Antibody Fv designs against a stress-response A/B barrel protein

An arginine sits in a short loop at the heart of this site, with a helix on one side and a strand on the other. The target is a stress-response A/B barrel domain-containing protein from leotiomyceta, possibly just one domain of it. All structures and outcomes here are computed predictions, untested by experiment.

Target sequence: MSSGYVKRTTLFKIPEKNIDLVLKQYEVLRKTAVKDGKPYIVSNVARRITNTSSPLSEGFTISSQSVFRSKEDHDFYDKECPAHAELKKVTGSVRTGIMTVVTEGEWPEPKL

Starting Fv: VH: QVQLQESGPGLVAPSQSLSITCTVSGFSLTQYDVNWVRQPPGKGLEWLGMIDYDGDTGYNSALKSRLSISKDNSKSQVFLKMNSLHTDDTARYYCARGLGAPGTYWGQGTTLTVSS VL: DIVLTQSPASLSASVGETVTITCRASGNVKIYLAWYQQKQGKSPQLLVYSTSNLEDGVPSRFSGSGSGTQYSLKINSLQPEDFGSYYCQHSYDDPWTFGGGTKLEIK

Backbone model:
Amino acid sequence: MSSGYVKRTTLFKIPEKNIDLVLKQYEVLRKTAVKDGKPYIVSNVARRITNTSSPLSEGFTISSQSVFRSKEDHDFYDKECPAHAELKKVTGSVRTGIMTVVTEGEWPEPKL
Amino acid sequence: QVQLQESGPGLVAPSQSLSITCTVSGFSLTQYDVNWVRQPPGKGLEWLGMIDYDGDTGYNSALKSRLSISKDNSKSQVFLKMNSLHTDDTARYYCARGLGAPGTYWGQGTTLTVSS
Amino acid sequence: DIVLTQSPASLSASVGETVTITCRASGNVKIYLAWYQQKQGKSPQLLVYSTSNLEDGVPSRFSGSGSGTQYSLKINSLQPEDFGSYYCQHSYDDPWTFGGGTKLEIK
């Protein structure tokens, strides 16, 4: 059974003047996201994209990477989590585009 | 170029159903949210509902029992369906990419008249 | 539902004047308040998002401000092309709502 960790990458197109607002809300997400009263997000990192002047970044300005123990926890994040709902209000107010991809793999990541 | 174009029946009888299609180009429905807004003649704007990039929907609470929004990402189409039409539903119907966020684009709108 | 009440409902002003349109929310909408302009016979156009951010291409004579339940759109040095209707809109809670509109007429 391939029931390894679930990894979610979300990229946002957010104007420069609004990036810090979004990154601040990711801090709130990390502090407040709970399932059954307990923290459940294994890892989240949200950062500015640095190659925004390149066409290769396609206008994306923020990258978020999250790790969950299971598909059940990812589905809770995606559909139920109140902290994620608050994040979506903030990102929805200032983003022009979004891309979300989900992969499976081991955690921690293999060392080189 | 980002474009949105609404297409609907124009004239419908009371108690019948409405189906309006928003055909989009220049962007992917998996990356952007689409909203529906209507405007009765000589009146203000009324939010009807939305479907987000992920397929989740939200609806105007007064109209929720009669509204359904769906999309086909591969065809670049968003659908508004409204049942049990009244003459009060006579309006210009718009779709918009986004709403209340930067880079909002509106279609030209399509007029629906509900009349016997 | 959060109700947005705009005032005034209509306004006449001369070119060169400064006008202010207000939007009062029945509940706190935080920063999630936008303003639209609609010229007669045209689709609405976004002017301001997130309370005070101007959409690209919008002249700097437009500005938005406010917090909580009280928001304003200010137009400095009114121009003939500013004639039309203005709407506020919140995107804080589901359902989203528009204000009732303000019709701006040039004297």

Numbering is sequential along each chain. Binder residues are labelled VH or VL, and all others belong to the target.

At the start, that arginine, Arg95, forms a salt bridge with VH Asp33. The VH loops cover the strand from Thr96 to Ile98, while VL faces helical residues around Asn18, Lys89 and Ser93. Each design is built on and compared with the reference, the best sequence so far, and its substitutions are kept only if it becomes the new reference.

Design 1. VL S50L, in CDR-L2, is predicted to bind far worse. The serine hydrogen-bonds to the backbone of Ser93, whereas with leucine the Fv cannot be placed reliably. Leucine has no polar side-chain group, so the loss of that bond is a plausible cause.

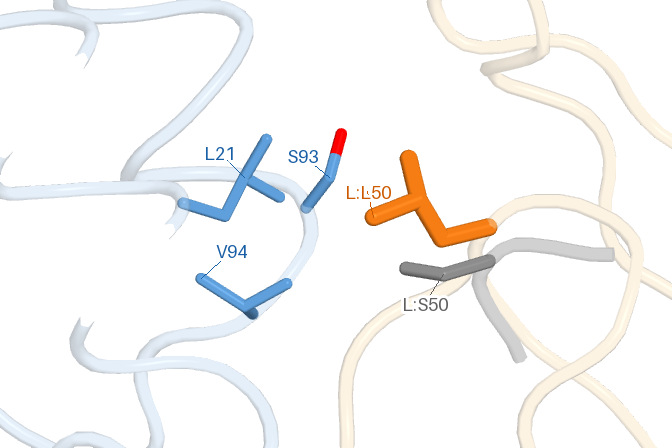
VL S50L near Leu21, Ser93 and Val94, with the old side chain gray, the new one orange and target residues blue. Here and below, any dashes link polar atoms that lie close in one sampled model; the text counts only contacts that most of the models share.

Design 2. VH Y32K with VH G103Q is a much poorer predicted binder. In CDR-H1, VH Tyr32 lies against Thr96 and Gly97, and in CDR-H3, VH Gly103 grazes Thr96. The new complex is too uncertain to interpret. A positive charge near Lys13 or added bulk near Thr96 could be responsible, but the two cannot be separated.

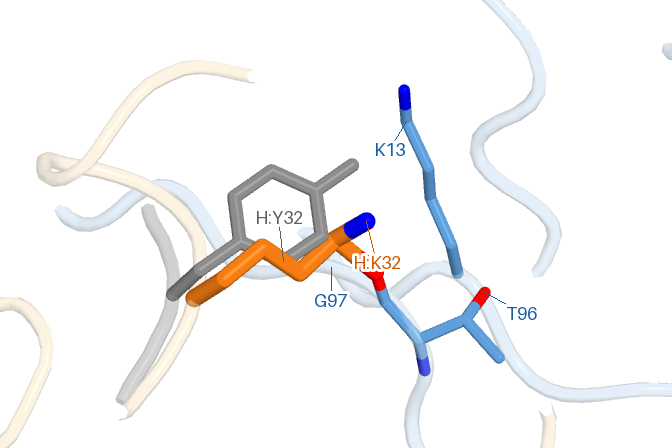
VH Y32K beside Lys13, Thr96 and Gly97.

Design 3. VH D33E, in CDR-H1, is far inferior by the score. The aspartate pairs with Arg95, but glutamate yields no dependable binding mode. The charge is the same and the side chain only one methylene longer, which suggests that the salt bridge needs precise geometry.

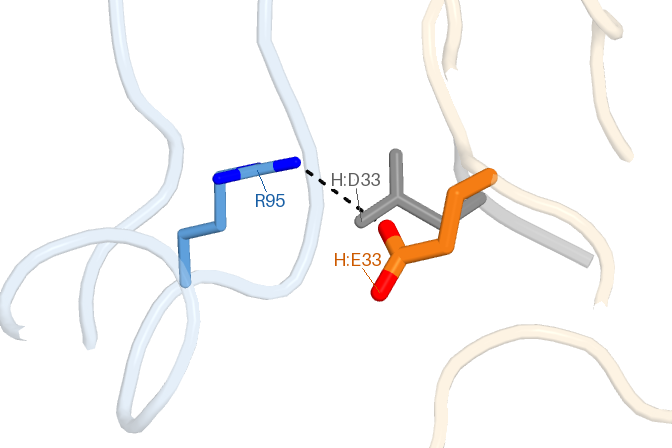
VH D33E beside Arg95.

Design 4. VH Q31N, also in CDR-H1, is predicted to bind much worse. The glutamine rests against Ile98, and their backbones share a hydrogen bond. With asparagine, the placement of the Fv is uncertain. Either residue could supply the backbone bond, so the longer side chain may be needed to cover Ile98.

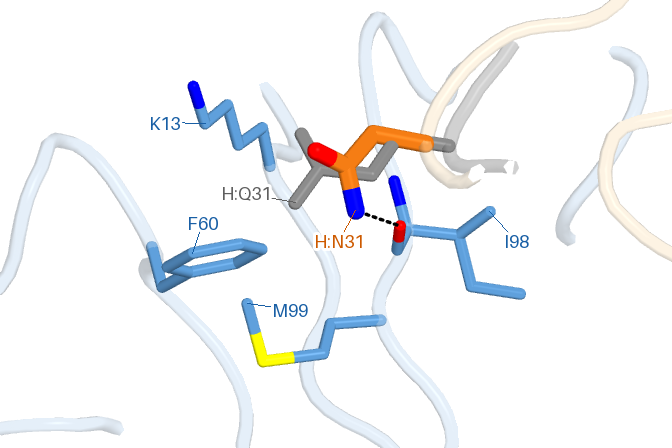
VH Q31N among Lys13, Phe60, Ile98 and Met99.

Design 5. Combining VH D54N and VH G100E gives a far poorer predicted binder. VH Asp54, in CDR-H2, sits near the like-charged Asp78, and VH Gly100, in CDR-H3, just brushes Ser93. No trustworthy complex emerges. Removing a repulsion ought to help, and glutamate may not fit where glycine does, but neither effect is isolated.

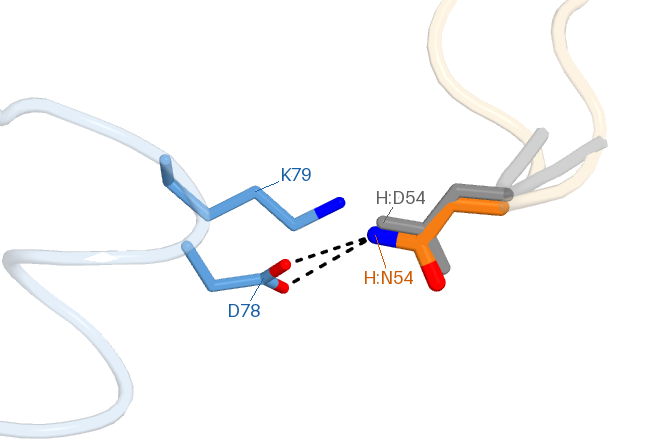
VH D54N near Asp78 and Lys79.

Design 6. VL Y92G, in CDR-L3, leaves predicted binding about the same. The tyrosine leans on Lys89, while glycine makes only marginal contact. Since a whole ring can go at little cost, this packing appears to contribute little. The reference keeps its tyrosine.

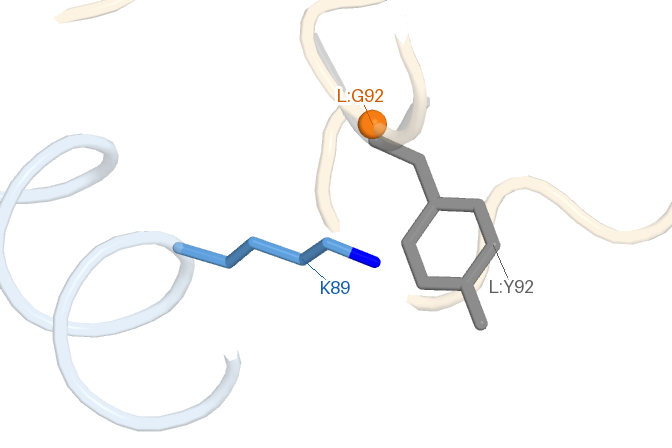
VL Y92G beside Lys89.

Design 7. VL N53Y, in CDR-L2, is predicted to bind better. Both asparagine and tyrosine lie against Lys17, so the partner alone does not explain the gain. The ring may offer a broader surface to the aliphatic part of the lysine. This design becomes the reference.

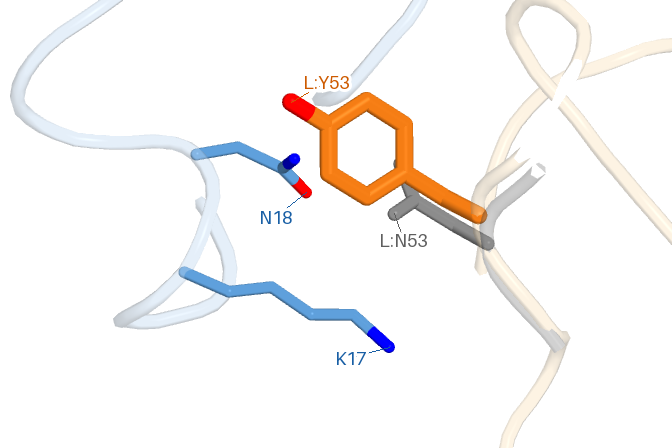
VL N53Y near Lys17 and Asn18.

Design 8. VL S50R is superior by the score. The serine's hydrogen bond to the Ser93 backbone gives way to an arginine that also bonds to Ser93 and reaches Leu21. Unlike the leucine of design 1, arginine has a flexible stem ending in hydrogen-bond donors, which probably lets it add packing while keeping a polar link. The reference now carries VL N53Y and VL S50R.

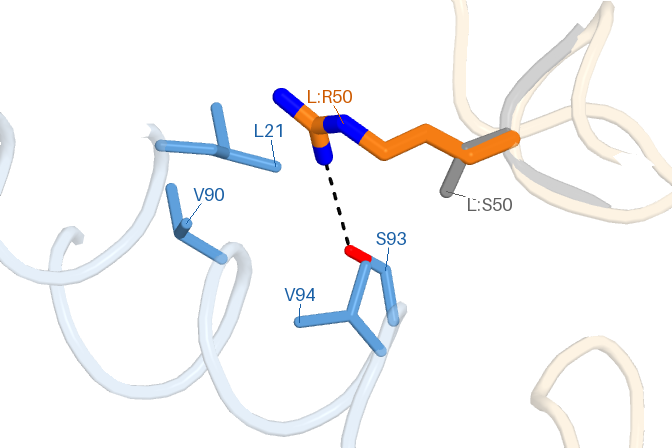
VL S50R among Leu21, Val90, Ser93 and Val94.

Design 9. VH D33E together with VL Y32F is predicted to bind far worse. In the reference, VH Asp33 holds Arg95, and VL Tyr32, in CDR-L1, lies across Lys89 and Ser93. The variant has no reliable docking position. VH D33E alone was similarly damaging in design 3, so the cost of removing the tyrosine hydroxyl remains unknown.

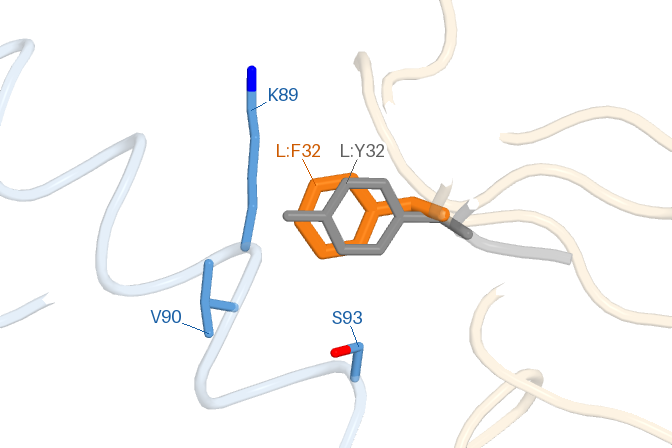
VL Y32F beside Lys89, Val90 and Ser93.

Design 10. With VL R50W, the Fv is a much poorer predicted binder. Arginine touches Leu21 and hydrogen-bonds to Ser93, but tryptophan leaves the complex poorly defined. Its rigid ring may be unable to fit and make that bond. Across serine, leucine, arginine and tryptophan, a well-placed polar group seems to matter more than hydrophobic bulk.

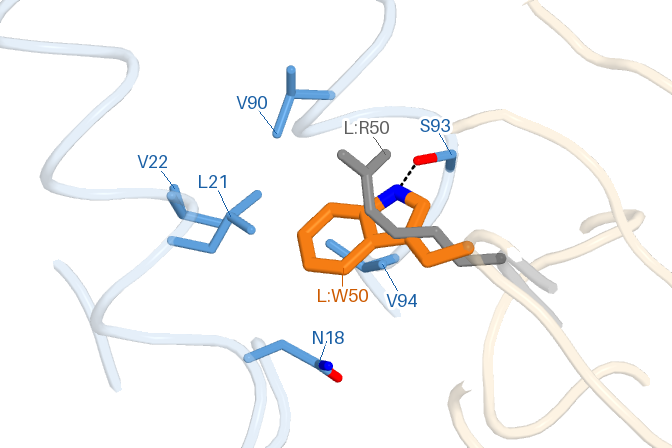
VL R50W among Asn18, Leu21, Val90, Ser93 and Val94.

Design 11. The pair VH Y53D and VL L54M is far inferior by the score. VH Tyr53, in CDR-H2, covers Arg95 and Ile98, and VL Leu54, in CDR-L2, makes a backbone hydrogen bond to Lys17. The new contacts cannot be assigned with confidence. Methionine could keep a backbone bond, so the lost ring is the likelier cause, though it is not tested alone.

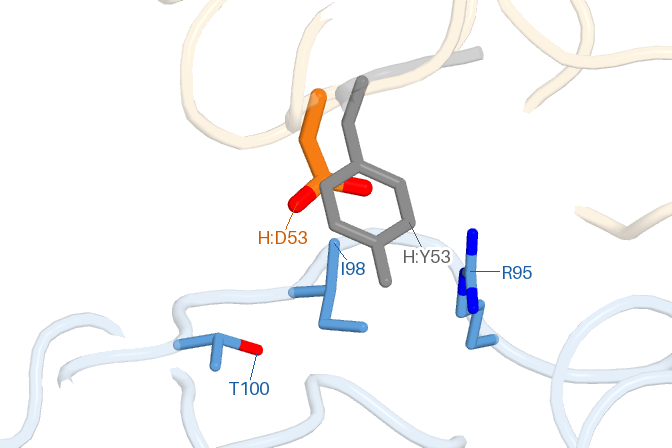
VH Y53D near Arg95, Ile98 and Thr100.

Design 12. VH Y32W is predicted to bind much worse. In the current reference, the tyrosine hydrogen-bonds to Lys13 and lies against Thr96 and Gly97. Tryptophan retains only the Thr96 contact. The larger ring may sit badly against the strand, although the contacts alone do not establish the cause.

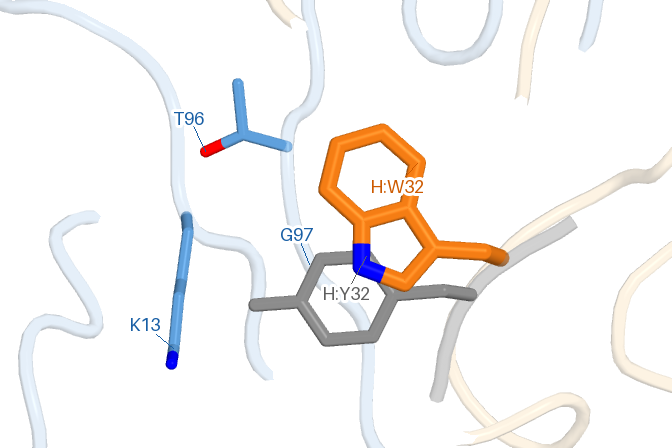
VH Y32W beside Lys13, Thr96 and Gly97.

Design 13. VH A101E with VH P102D, both in CDR-H3, makes a far poorer predicted binder. The alanine rests on Ser93, and the proline nestles among Pro15, Val94 and Thr96. The variant gives no convincing complex. Burying carboxylates against this largely nonpolar patch is probably costly, and losing proline may loosen the loop, but the share of each substitution is unknown.

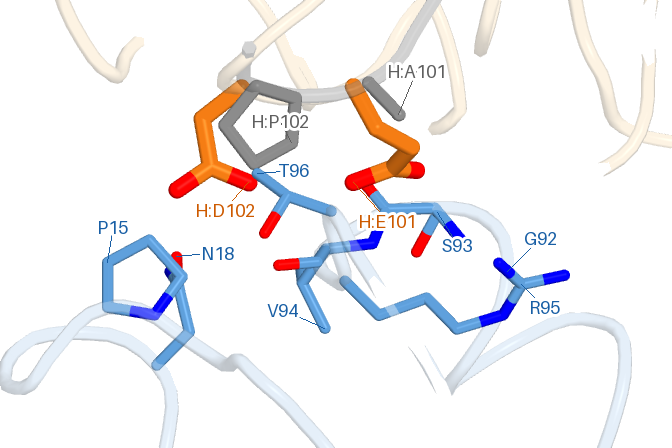
VH P102D and VH A101E, laid onto the earlier design's pose, near Pro15, Ser93, Val94 and Thr96.

Design 14. VH Y32V plus VH T104S is predicted to bind better. Valine gives up the tyrosine's contacts with Lys13 and Gly97 and only skims Thr96. At VH position 104, in CDR-H3, neither threonine nor serine steadily contacts the target. Elsewhere, VH Arg97 gains a hydrogen bond to the Thr96 backbone, VL Tyr49 settles against Asn18, and VL Arg50 shifts its packing from Leu21 to Ser93. A salt bridge between VH Asp56 and Lys79 is lost. A smaller residue at VH position 32 may let the interface reseat, which would also fit the tryptophan result, but neither substitution can be credited alone. Both enter the reference.

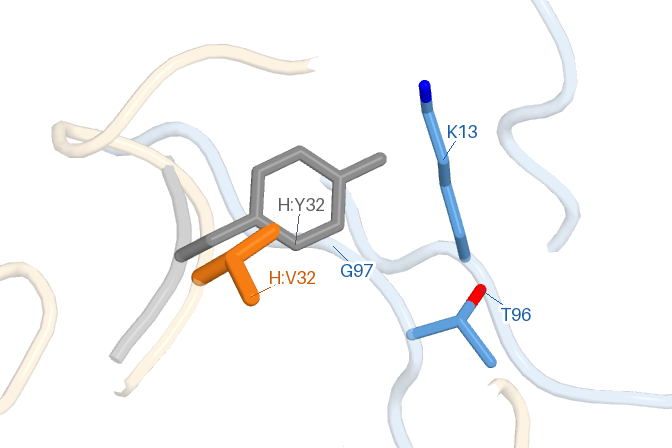
VH Y32V beside Lys13, Thr96 and Gly97.

Design 15. VL Y49T, in the framework next to CDR-L2, is far inferior by the score. The tyrosine both hydrogen-bonds to Asn18 and presses against it, whereas threonine makes just a glancing contact with Ser93. VH Pro102 also loses its contact with Thr96. Threonine is probably too short to reach Asn18, and the disturbance seems to spread to CDR-H3.

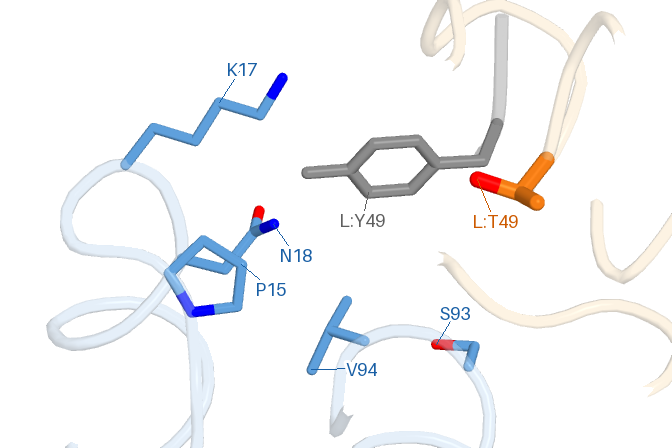
VL Y49T among Pro15, Lys17, Asn18, Ser93 and Val94.

The best overall is design 14, which carries VL N53Y, VL S50R, VH Y32V and VH T104S. It is predicted to bind far better than the starting Fv, and its interface is modelled with confidence.

Final Fv: VH: QVQLQESGPGLVAPSQSLSITCTVSGFSLTQVDVNWVRQPPGKGLEWLGMIDYDGDTGYNSALKSRLSISKDNSKSQVFLKMNSLHTDDTARYYCARGLGAPGSYWGQGTTLTVSS VL: DIVLTQSPASLSASVGETVTITCRASGNVKIYLAWYQQKQGKSPQLLVYRTSYLEDGVPSRFSGSGSGTQYSLKINSLQPEDFGSYYCQHSYDDPWTFGGGTKLEIK

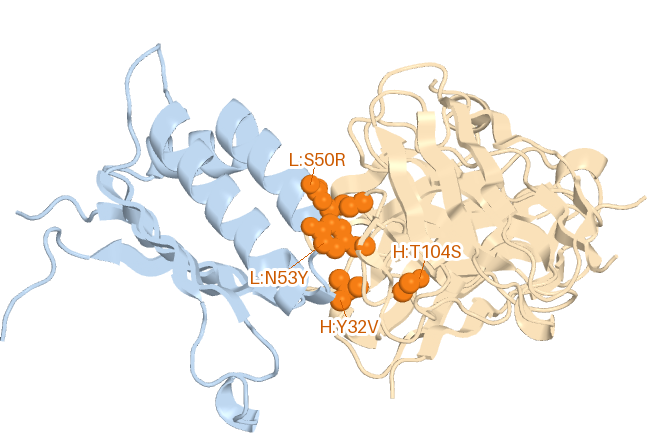
The whole final complex, with the target pale blue, the binder pale orange and side chains that differ from the start as orange spheres.

On the VH side, the predictions favor a short acid at position 33 to pair with Arg95, and glutamine at 31 against Ile98. The best design also keeps VH Tyr53 over Arg95 and Ile98, and the compact, nonpolar VH Ala101 and Pro102 against Ser93 and the Pro15–Val94–Thr96 patch, though these were only changed in pairs. Valine at VH 32, alongside serine at VH 104, goes with a hydrogen bond from VH Arg97 to the Thr96 backbone.

On the VL side, they favor tyrosine at 49 for Asn18, a hydrogen-bond donor at 50 for Ser93, preferably arginine, and tyrosine at 53, which in the final complex spans Lys17, Asn18 and Leu21. The ring at VL 92 appears dispensable. The predictions argue against lengthening VH Asp33, shortening VH Gln31 or VL Tyr49, placing tryptophan at VH 32, putting leucine or tryptophan at VL 50, and adding a pair of acids at the tip of CDR-H3.